# Side-chain replacements in a minibinder for a GRAM domain-containing protein

The target is a GRAM domain-containing protein from Elasmobranchii.

Target sequence: MAINRPGEPGNQSFLMFCDYVKLSFVDRNVTLEAFKGSRKGTVYLMPHQVVFLSKDLKKALRSFTMPFSLIKDCKIKRPKLRPGYIKGQIEAEPNGGWIGSTTFKLTFHNGGANEFGQLMLRIQAEEMKKHDLVTPDQVQNRDSGSQHGH

Starting binder: DEERARELYEAIRRGRTFEALKDEDEATARRLLEAAHRILVDEGIMSPEAAREMARFYMRHWREWVRENQ

The two are predicted to dock like this:
């Protein structure tokens, strides 16, 4: 996860978005004071990442960029009498403005946890699958060998 | 149809797109999605190109969504 990355989301880069979402960090070992509490905003599903933009003008942290490669154990929860949410583990990016790992929680106050979460998990799985299939030693360097081989 | 497209636009913003389209046939769903994404473009939320890609994304996943959530 990177915090306050400039220029995100770009206006041509998201597949889906959801308003009325709350971001919080539920780990007792959160070292960054700015992660405490919750903030309201918009979550964006992108081809390689999830981005949350805070609408909370009183907090310094406005954007939270969560690459799929750094998200682990992501689950969709739908409690009977409370808003649905998405919960998972997120690691810090190199030079992401913080260090360590934490548990994130995206709470969907107007519904949408199910649709957003299922599509998010599907796109994450598709990206990780493509990464496994496209390695430097498999296909792209075969152009000189394979095309001459007929 | 403009009123239905605006209702779908609001559903998109709330992450309830498939729920709003579940009873529509494919041709109607595609037409409503295109109209709703035009509203997103007119409000400056996304480019025309991004809106087309987002509509294709929803149409690609819509049938699988209905199958998996039955």

Every structure here is computed, and every effect on binding is predicted from those structures rather than measured.

## Trial 1: F18→L + E64→D

Q: Binder F18, in helix 2, packs against target E115 and L119 and hydrogen-bonds to E115 through its backbone. Binder E64, in helix 4, forms a salt bridge with target R122. Does F18→L + E64→D compromise recognition?

A: No, predicted recognition improves, and this becomes the template, the best design so far. L18 keeps the old contacts, while the shorter D64 hardly reaches R122. That salt bridge seems dispensable, though neither replacement can claim the gain alone.

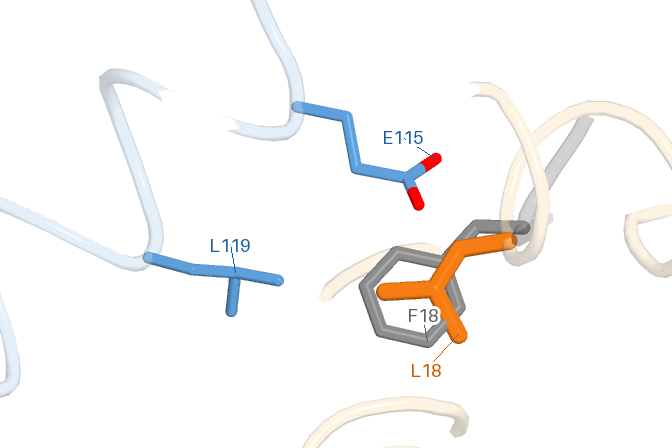
F18→L beside target E115 and L119, with the old side chain gray, the new one orange and target residues blue. The close-ups each come from a single predicted structure, whose polar contacts are dashed; the text follows the consensus of the predictions, so the two can differ.

## Trial 2: F57→W + Y58→E

Q: In helix 4, binder F57 nestles against target L15, M16, L45, L119 and I123, and binder Y58 against M16. What consequence does F57→W + Y58→E have?

A: Predicted binding becomes far weaker, with no reliable pose. Tryptophan may crowd this hydrophobic patch, or glutamate may bring an unwelcome charge to it.

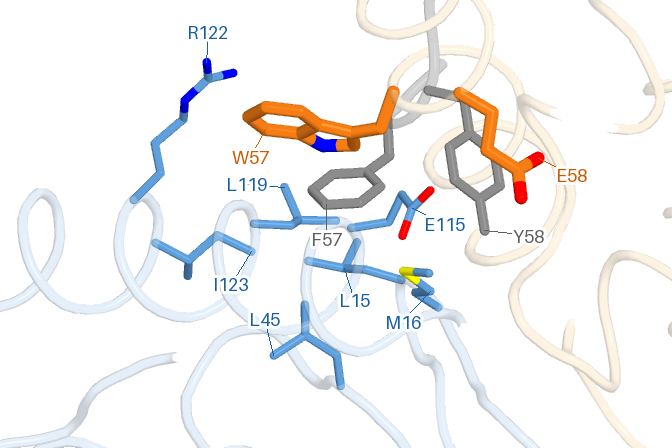
F57→W + Y58→E with target L15, M16, L45, L119 and I123.

## Trial 3: R13→Y + T17→N

Q: Binder R13, in helix 1, touches target F17 and holds target D19 by a salt bridge and a backbone hydrogen bond. Binder T17's backbone bonds to target E115. Is the R13→Y + T17→N variant a poorer binder than the template?

A: Yes, far poorer in the prediction, and its placement is uncertain. Tyrosine gives up the positive charge and asparagine may disturb the start of helix 2; either could be responsible.

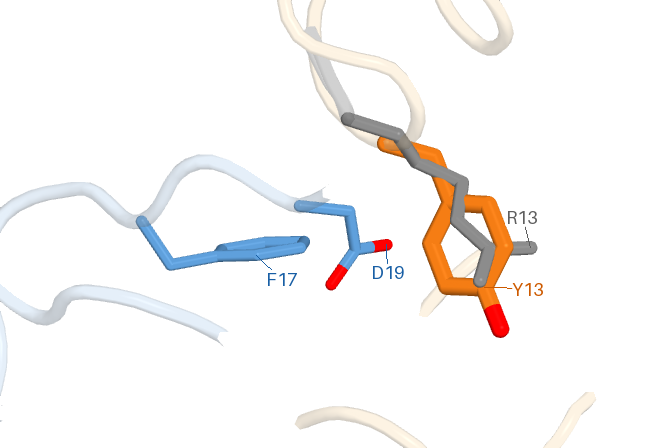
R13→Y, laid onto the template's pose, near target F17 and D19.

## Trial 4: T17→S

Q: Binder T17 opens helix 2, its backbone bonded to target E115. How would binding shift with T17→S?

A: It is predicted to weaken. Serine keeps the backbone bond and even adds a hydrogen bond to E115, so contacts don't explain the loss. Threonine's branched shape may steady the helix start better.

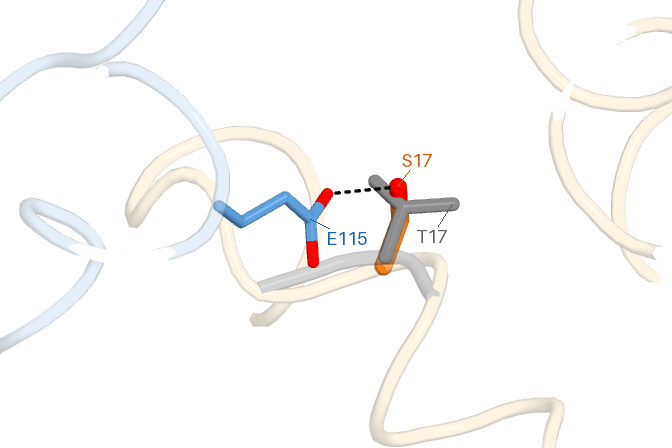
T17→S next to target E115.

## Trial 5: M46→I

Q: Binder M46, in the loop before helix 4, rests on target F14 and F17. Would the M46→I variant bind more weakly than the template, or more strongly?

A: Much more strongly, by prediction, making it the new template. I46 touches the same rings, and binder A50 now meets F14. A branched side chain, less flexible than methionine, probably settles against this aromatic surface more readily.

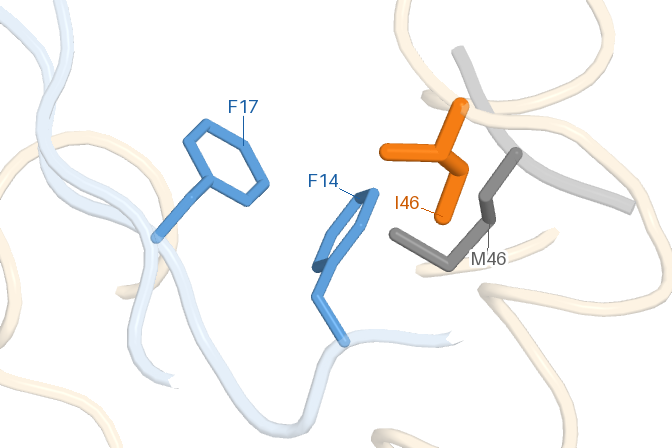
M46→I with target F14 and F17.

## Trial 6: W65→F

Q: Binder W65, in helix 4, lies against target E115 and Q118. Following W65→F, how does the binder compare with the template?

A: It is predicted to bind comparably, and the template stays. F65 keeps E115 but loses Q118, suggesting that a smaller ring is enough here.

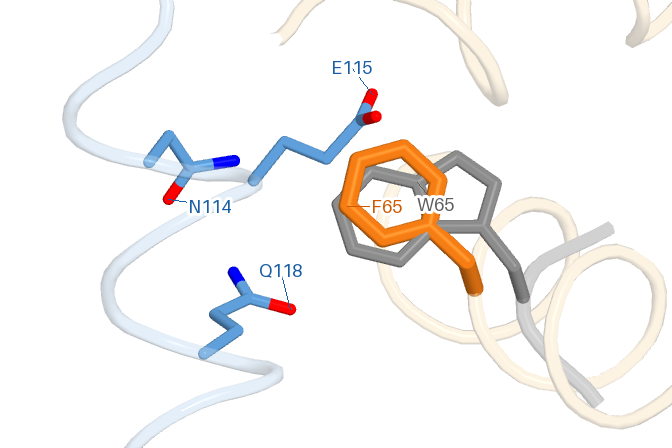
W65→F near target N114, E115 and Q118.

## Trial 7: T17→K + D64→Q

Q: Binder T17's backbone bonds to target E115, and binder D64 just grazes target R122. Does T17→K + D64→Q compromise recognition?

A: Yes, predicted recognition suffers badly. K17 keeps the backbone bond and Q64 packs on R122, but binder F57 and Y58 lose target M16. Trial 4 makes the loss of threonine a suspect, without clearing glutamine.

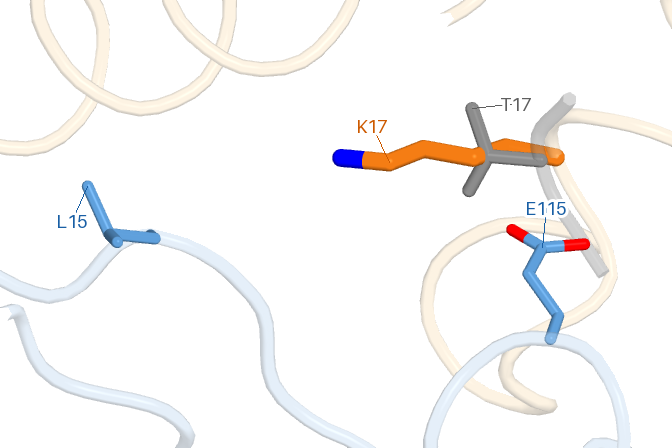
T17→K with target L15 and E115.

## Trial 8: I46→V

Q: Binder I46 sits on target F14 and F17. What consequence does I46→V have for binding?

A: Essentially none is predicted, so I46 stays. Valine reaches both rings too, supporting the idea that branching matters more than length here.

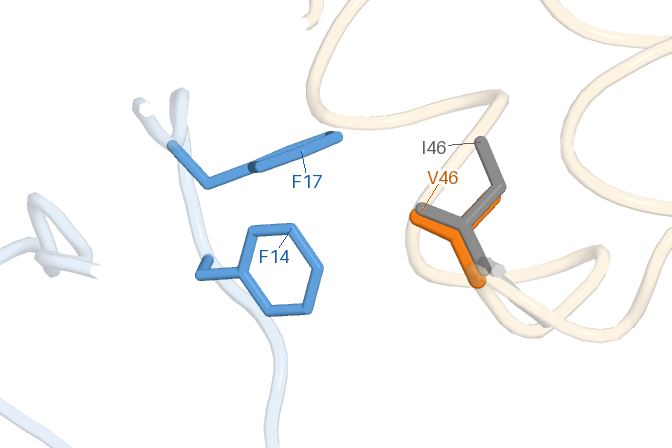
I46→V against target F14 and F17.

## Trial 9: R13→K + E53→V

Q: Binder R13 contacts target F17 and D19, while binder E53, in helix 4, skims target S13 and F14. Is the R13→K + E53→V variant a poorer binder?

A: No, it is predicted to be about equivalent, and the template stands. K13 loses the salt bridge but retains F17 and the backbone bond to D19. V53 only brushes target Q12, F14 and L15, which may be why it seems to matter little.

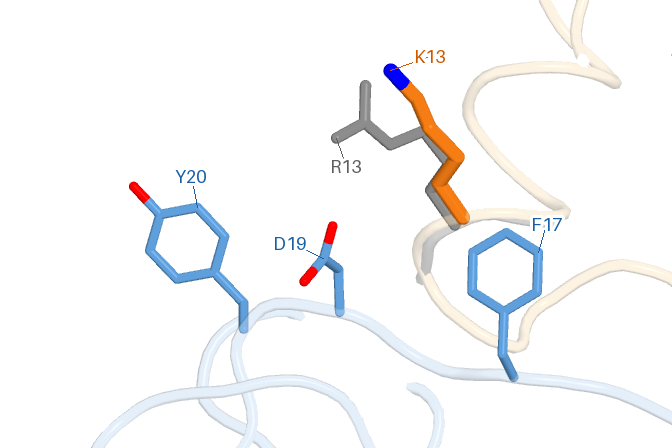
R13→K near target F17, D19 and Y20.

## Trial 10: R13→G

Q: Binder R13 leans on target F17 and pairs with target D19 through both charge and backbone. How would binding shift with R13→G?

A: It is expected to weaken sharply, and no dependable pose emerges. Since lysine manages without the salt bridge, the likelier causes are lost packing on F17 and a looser backbone in helix 1.

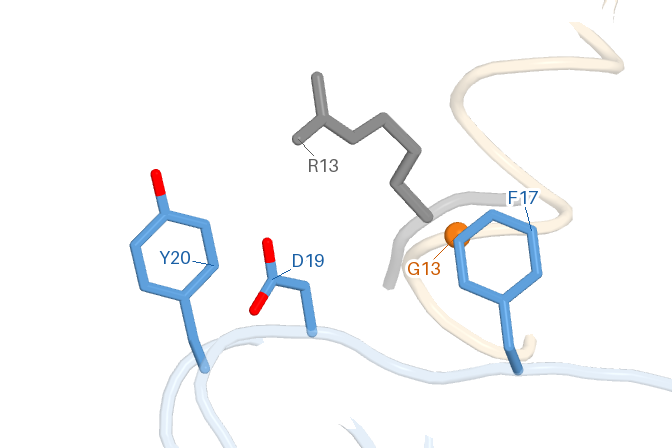
R13→G with target F17, D19 and Y20.

## Trial 11: M54→A + D64→W

Q: In helix 4, binder M54 spans target F14, L15, M16 and F17, while binder D64 scarcely meets target R122. Would the M54→A + D64→W variant bind more weakly or more strongly?

A: More strongly, the model suggests, and it becomes the template. A54 touches only L15, and W64 packs against Q118 and R122. Binder G44 and S47 gain backbone hydrogen bonds to target Q12, and binder A50 moves from F14 to S13. Alanine may let the partners resettle while tryptophan covers long polar side chains, but their contributions can't be separated.

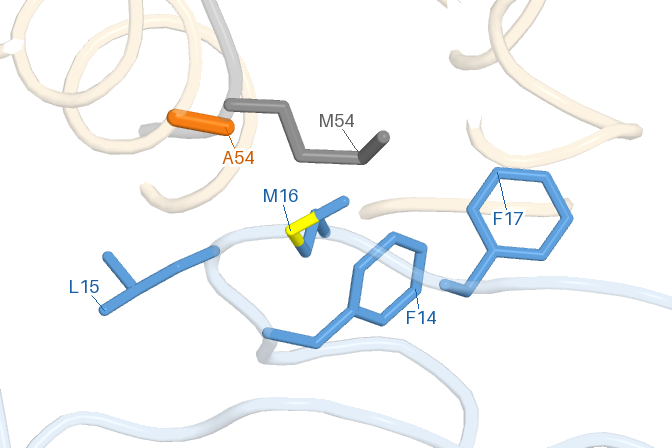
M54→A beside target F14, L15, M16 and F17.

## Trial 12: T17→E + Y58→N

Q: Binder T17 bonds to target E115 through its backbone, and binder Y58 covers target M16. Following T17→E + Y58→N, how does the binder compare with the template?

A: It is predicted to bind far worse, with no trustworthy pose. Glutamate could repel E115, and asparagine offers M16 little hydrophobic surface. Both may contribute.

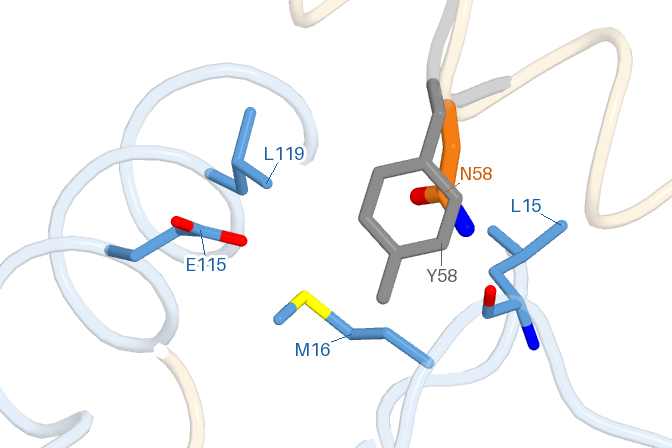
Y58→N, laid onto the template's pose, with target L15, M16, E115 and L119.

## Trial 13: R13→K

Q: Binder R13 still packs on target F17, with its salt bridge and backbone bond to target D19. Does R13→K alone compromise recognition?

A: No, predicted recognition is about the same, and R13 stays. Again the salt bridge goes while the packing and backbone bond survive, suggesting that these matter more.

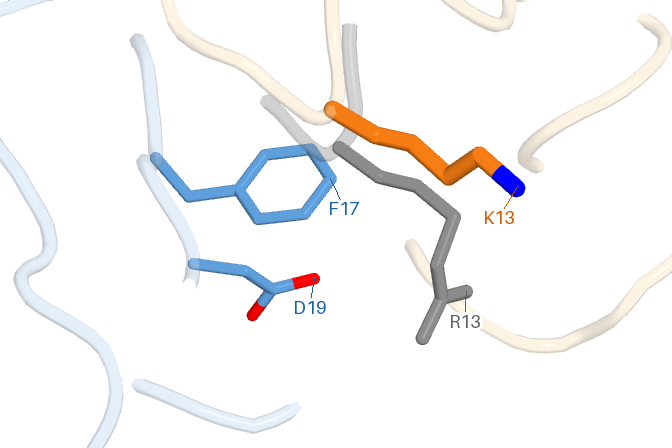
R13→K next to target F17 and D19.

## Trial 14: R16→L

Q: Binder R16, in the loop before helix 2, lightly touches target N110, G111, G112 and E115. What consequence does R16→L have?

A: Predicted binding becomes weaker. L16 packs on G112 and binder R14 bonds to target N110's backbone, but the bonds to target Q12 disappear, as does binder E53's packing on target L15. Leucine may suit this polar spot poorly and shift the whole binder.

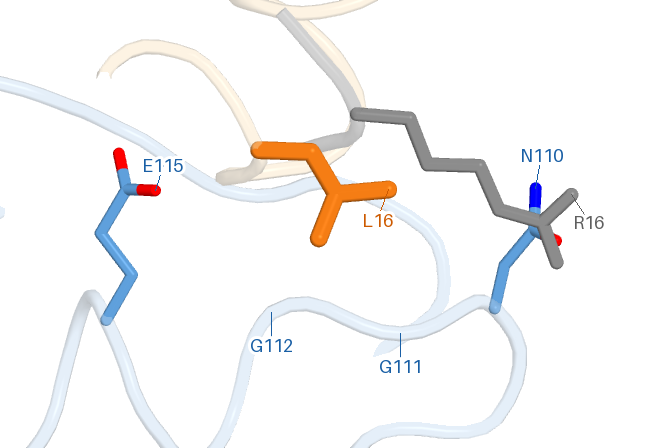
R16→L near target N110, G111, G112 and E115.

## Trial 15: E19→D

Q: Binder E19, early in helix 2, hydrogen-bonds to target E115 through its backbone. Is the E19→D variant a poorer binder than the template?

A: Yes, poorer by prediction. The backbone bond persists and binder R60 gains a salt bridge with target E126, but binder G44, A50 and W65 lose interactions with target Q12, S13 and Q118, respectively. The shorter acid perhaps nudges the pose, though its own contacts don't show why.

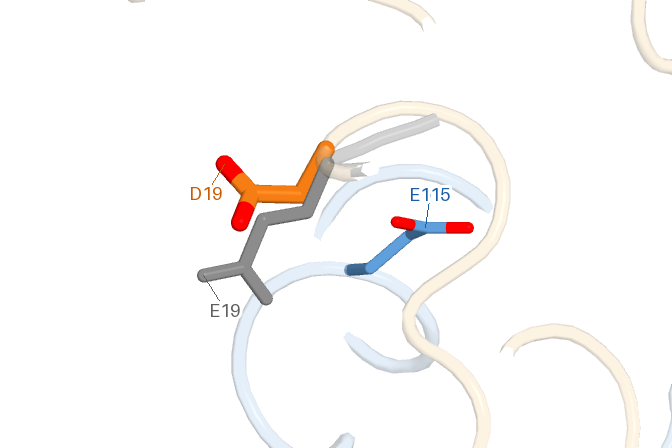
E19→D beside target E115.

## Trial 16: A54→Y + F57→V

Q: Binder A54 touches target L15, and binder F57 packs among target L15, L45, L119 and I123. How would binding shift with A54→Y + F57→V?

A: It is predicted to weaken greatly, leaving the pose unresolved. Tyrosine may be too bulky against the target strand, and valine too small to fill the hydrophobic patch.

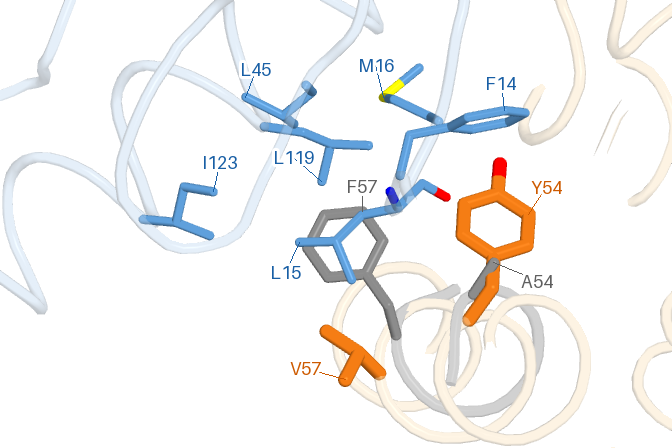
A54→Y + F57→V, laid onto the template's pose, with target F14, L15, M16, L45, L119 and I123.

## Trial 17: L18→V + E53→R

Q: Binder L18 packs on target E115 and L119, and binder E53 on target L15. Would the L18→V + E53→R variant bind more weakly or more strongly?

A: Far more weakly, according to the model. V18 keeps E115 but falls short of L119, which both phenylalanine and leucine reach, while R53 still meets L15. The lost packing is a plausible cause, though arginine may share the blame.

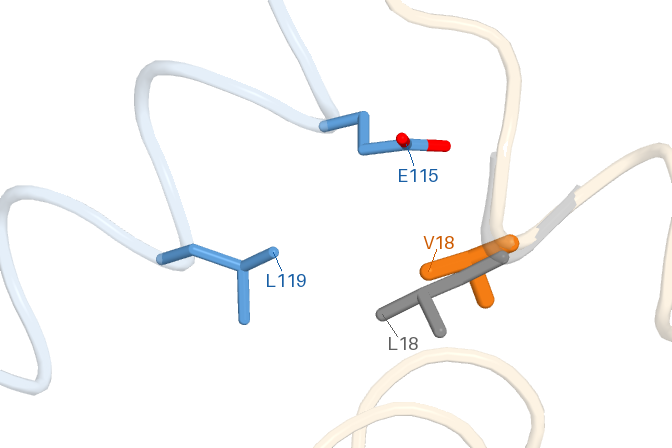
L18→V with target E115 and L119.

## What the target wants

The best design comes from trial 11. It carries F18→L + M46→I + M54→A + E64→W and is predicted to bind far better than the start, in a confident pose.

Final binder: DEERARELYEAIRRGRTLEALKDEDEATARRLLEAAHRILVDEGIISPEAAREAARFYMRHWRWWVRENQ

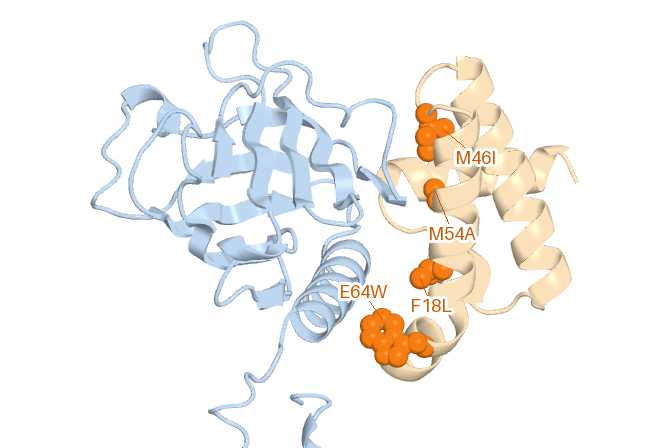
The final complex, with the target pale blue, the binder pale orange and side chains that differ from the start as orange spheres.

The predictions favor well-fitted hydrophobic packing. Binder F57 occupies the patch formed by target L15, L45, L119 and I123, with Y58 on target M16 and L18 reaching target L119. Binder position 46 prefers isoleucine or valine against target F14, while I12 and L40 help cover target F17. A small residue at binder 54 works together with tryptophan at 64, which joins H61 against target R122. Position 65 accepts either aromatic tried.

Backbone hydrogen bonds frame this core: binder residues 17 to 19 to target E115, G44 and S47 to target Q12, and position 13 to target D19. The predictions favor threonine at binder 17, arginine at 16, glutamate at 19, and a long basic side chain at 13. The salt bridges from positions 13 and 64 appear optional.

On the binder, the predictions argue against G13, L16, S17 and D19. Resizing F57, making Y58 small or charged, shortening L18 and putting a ring at 54 also look risky, though each is tested only alongside another replacement.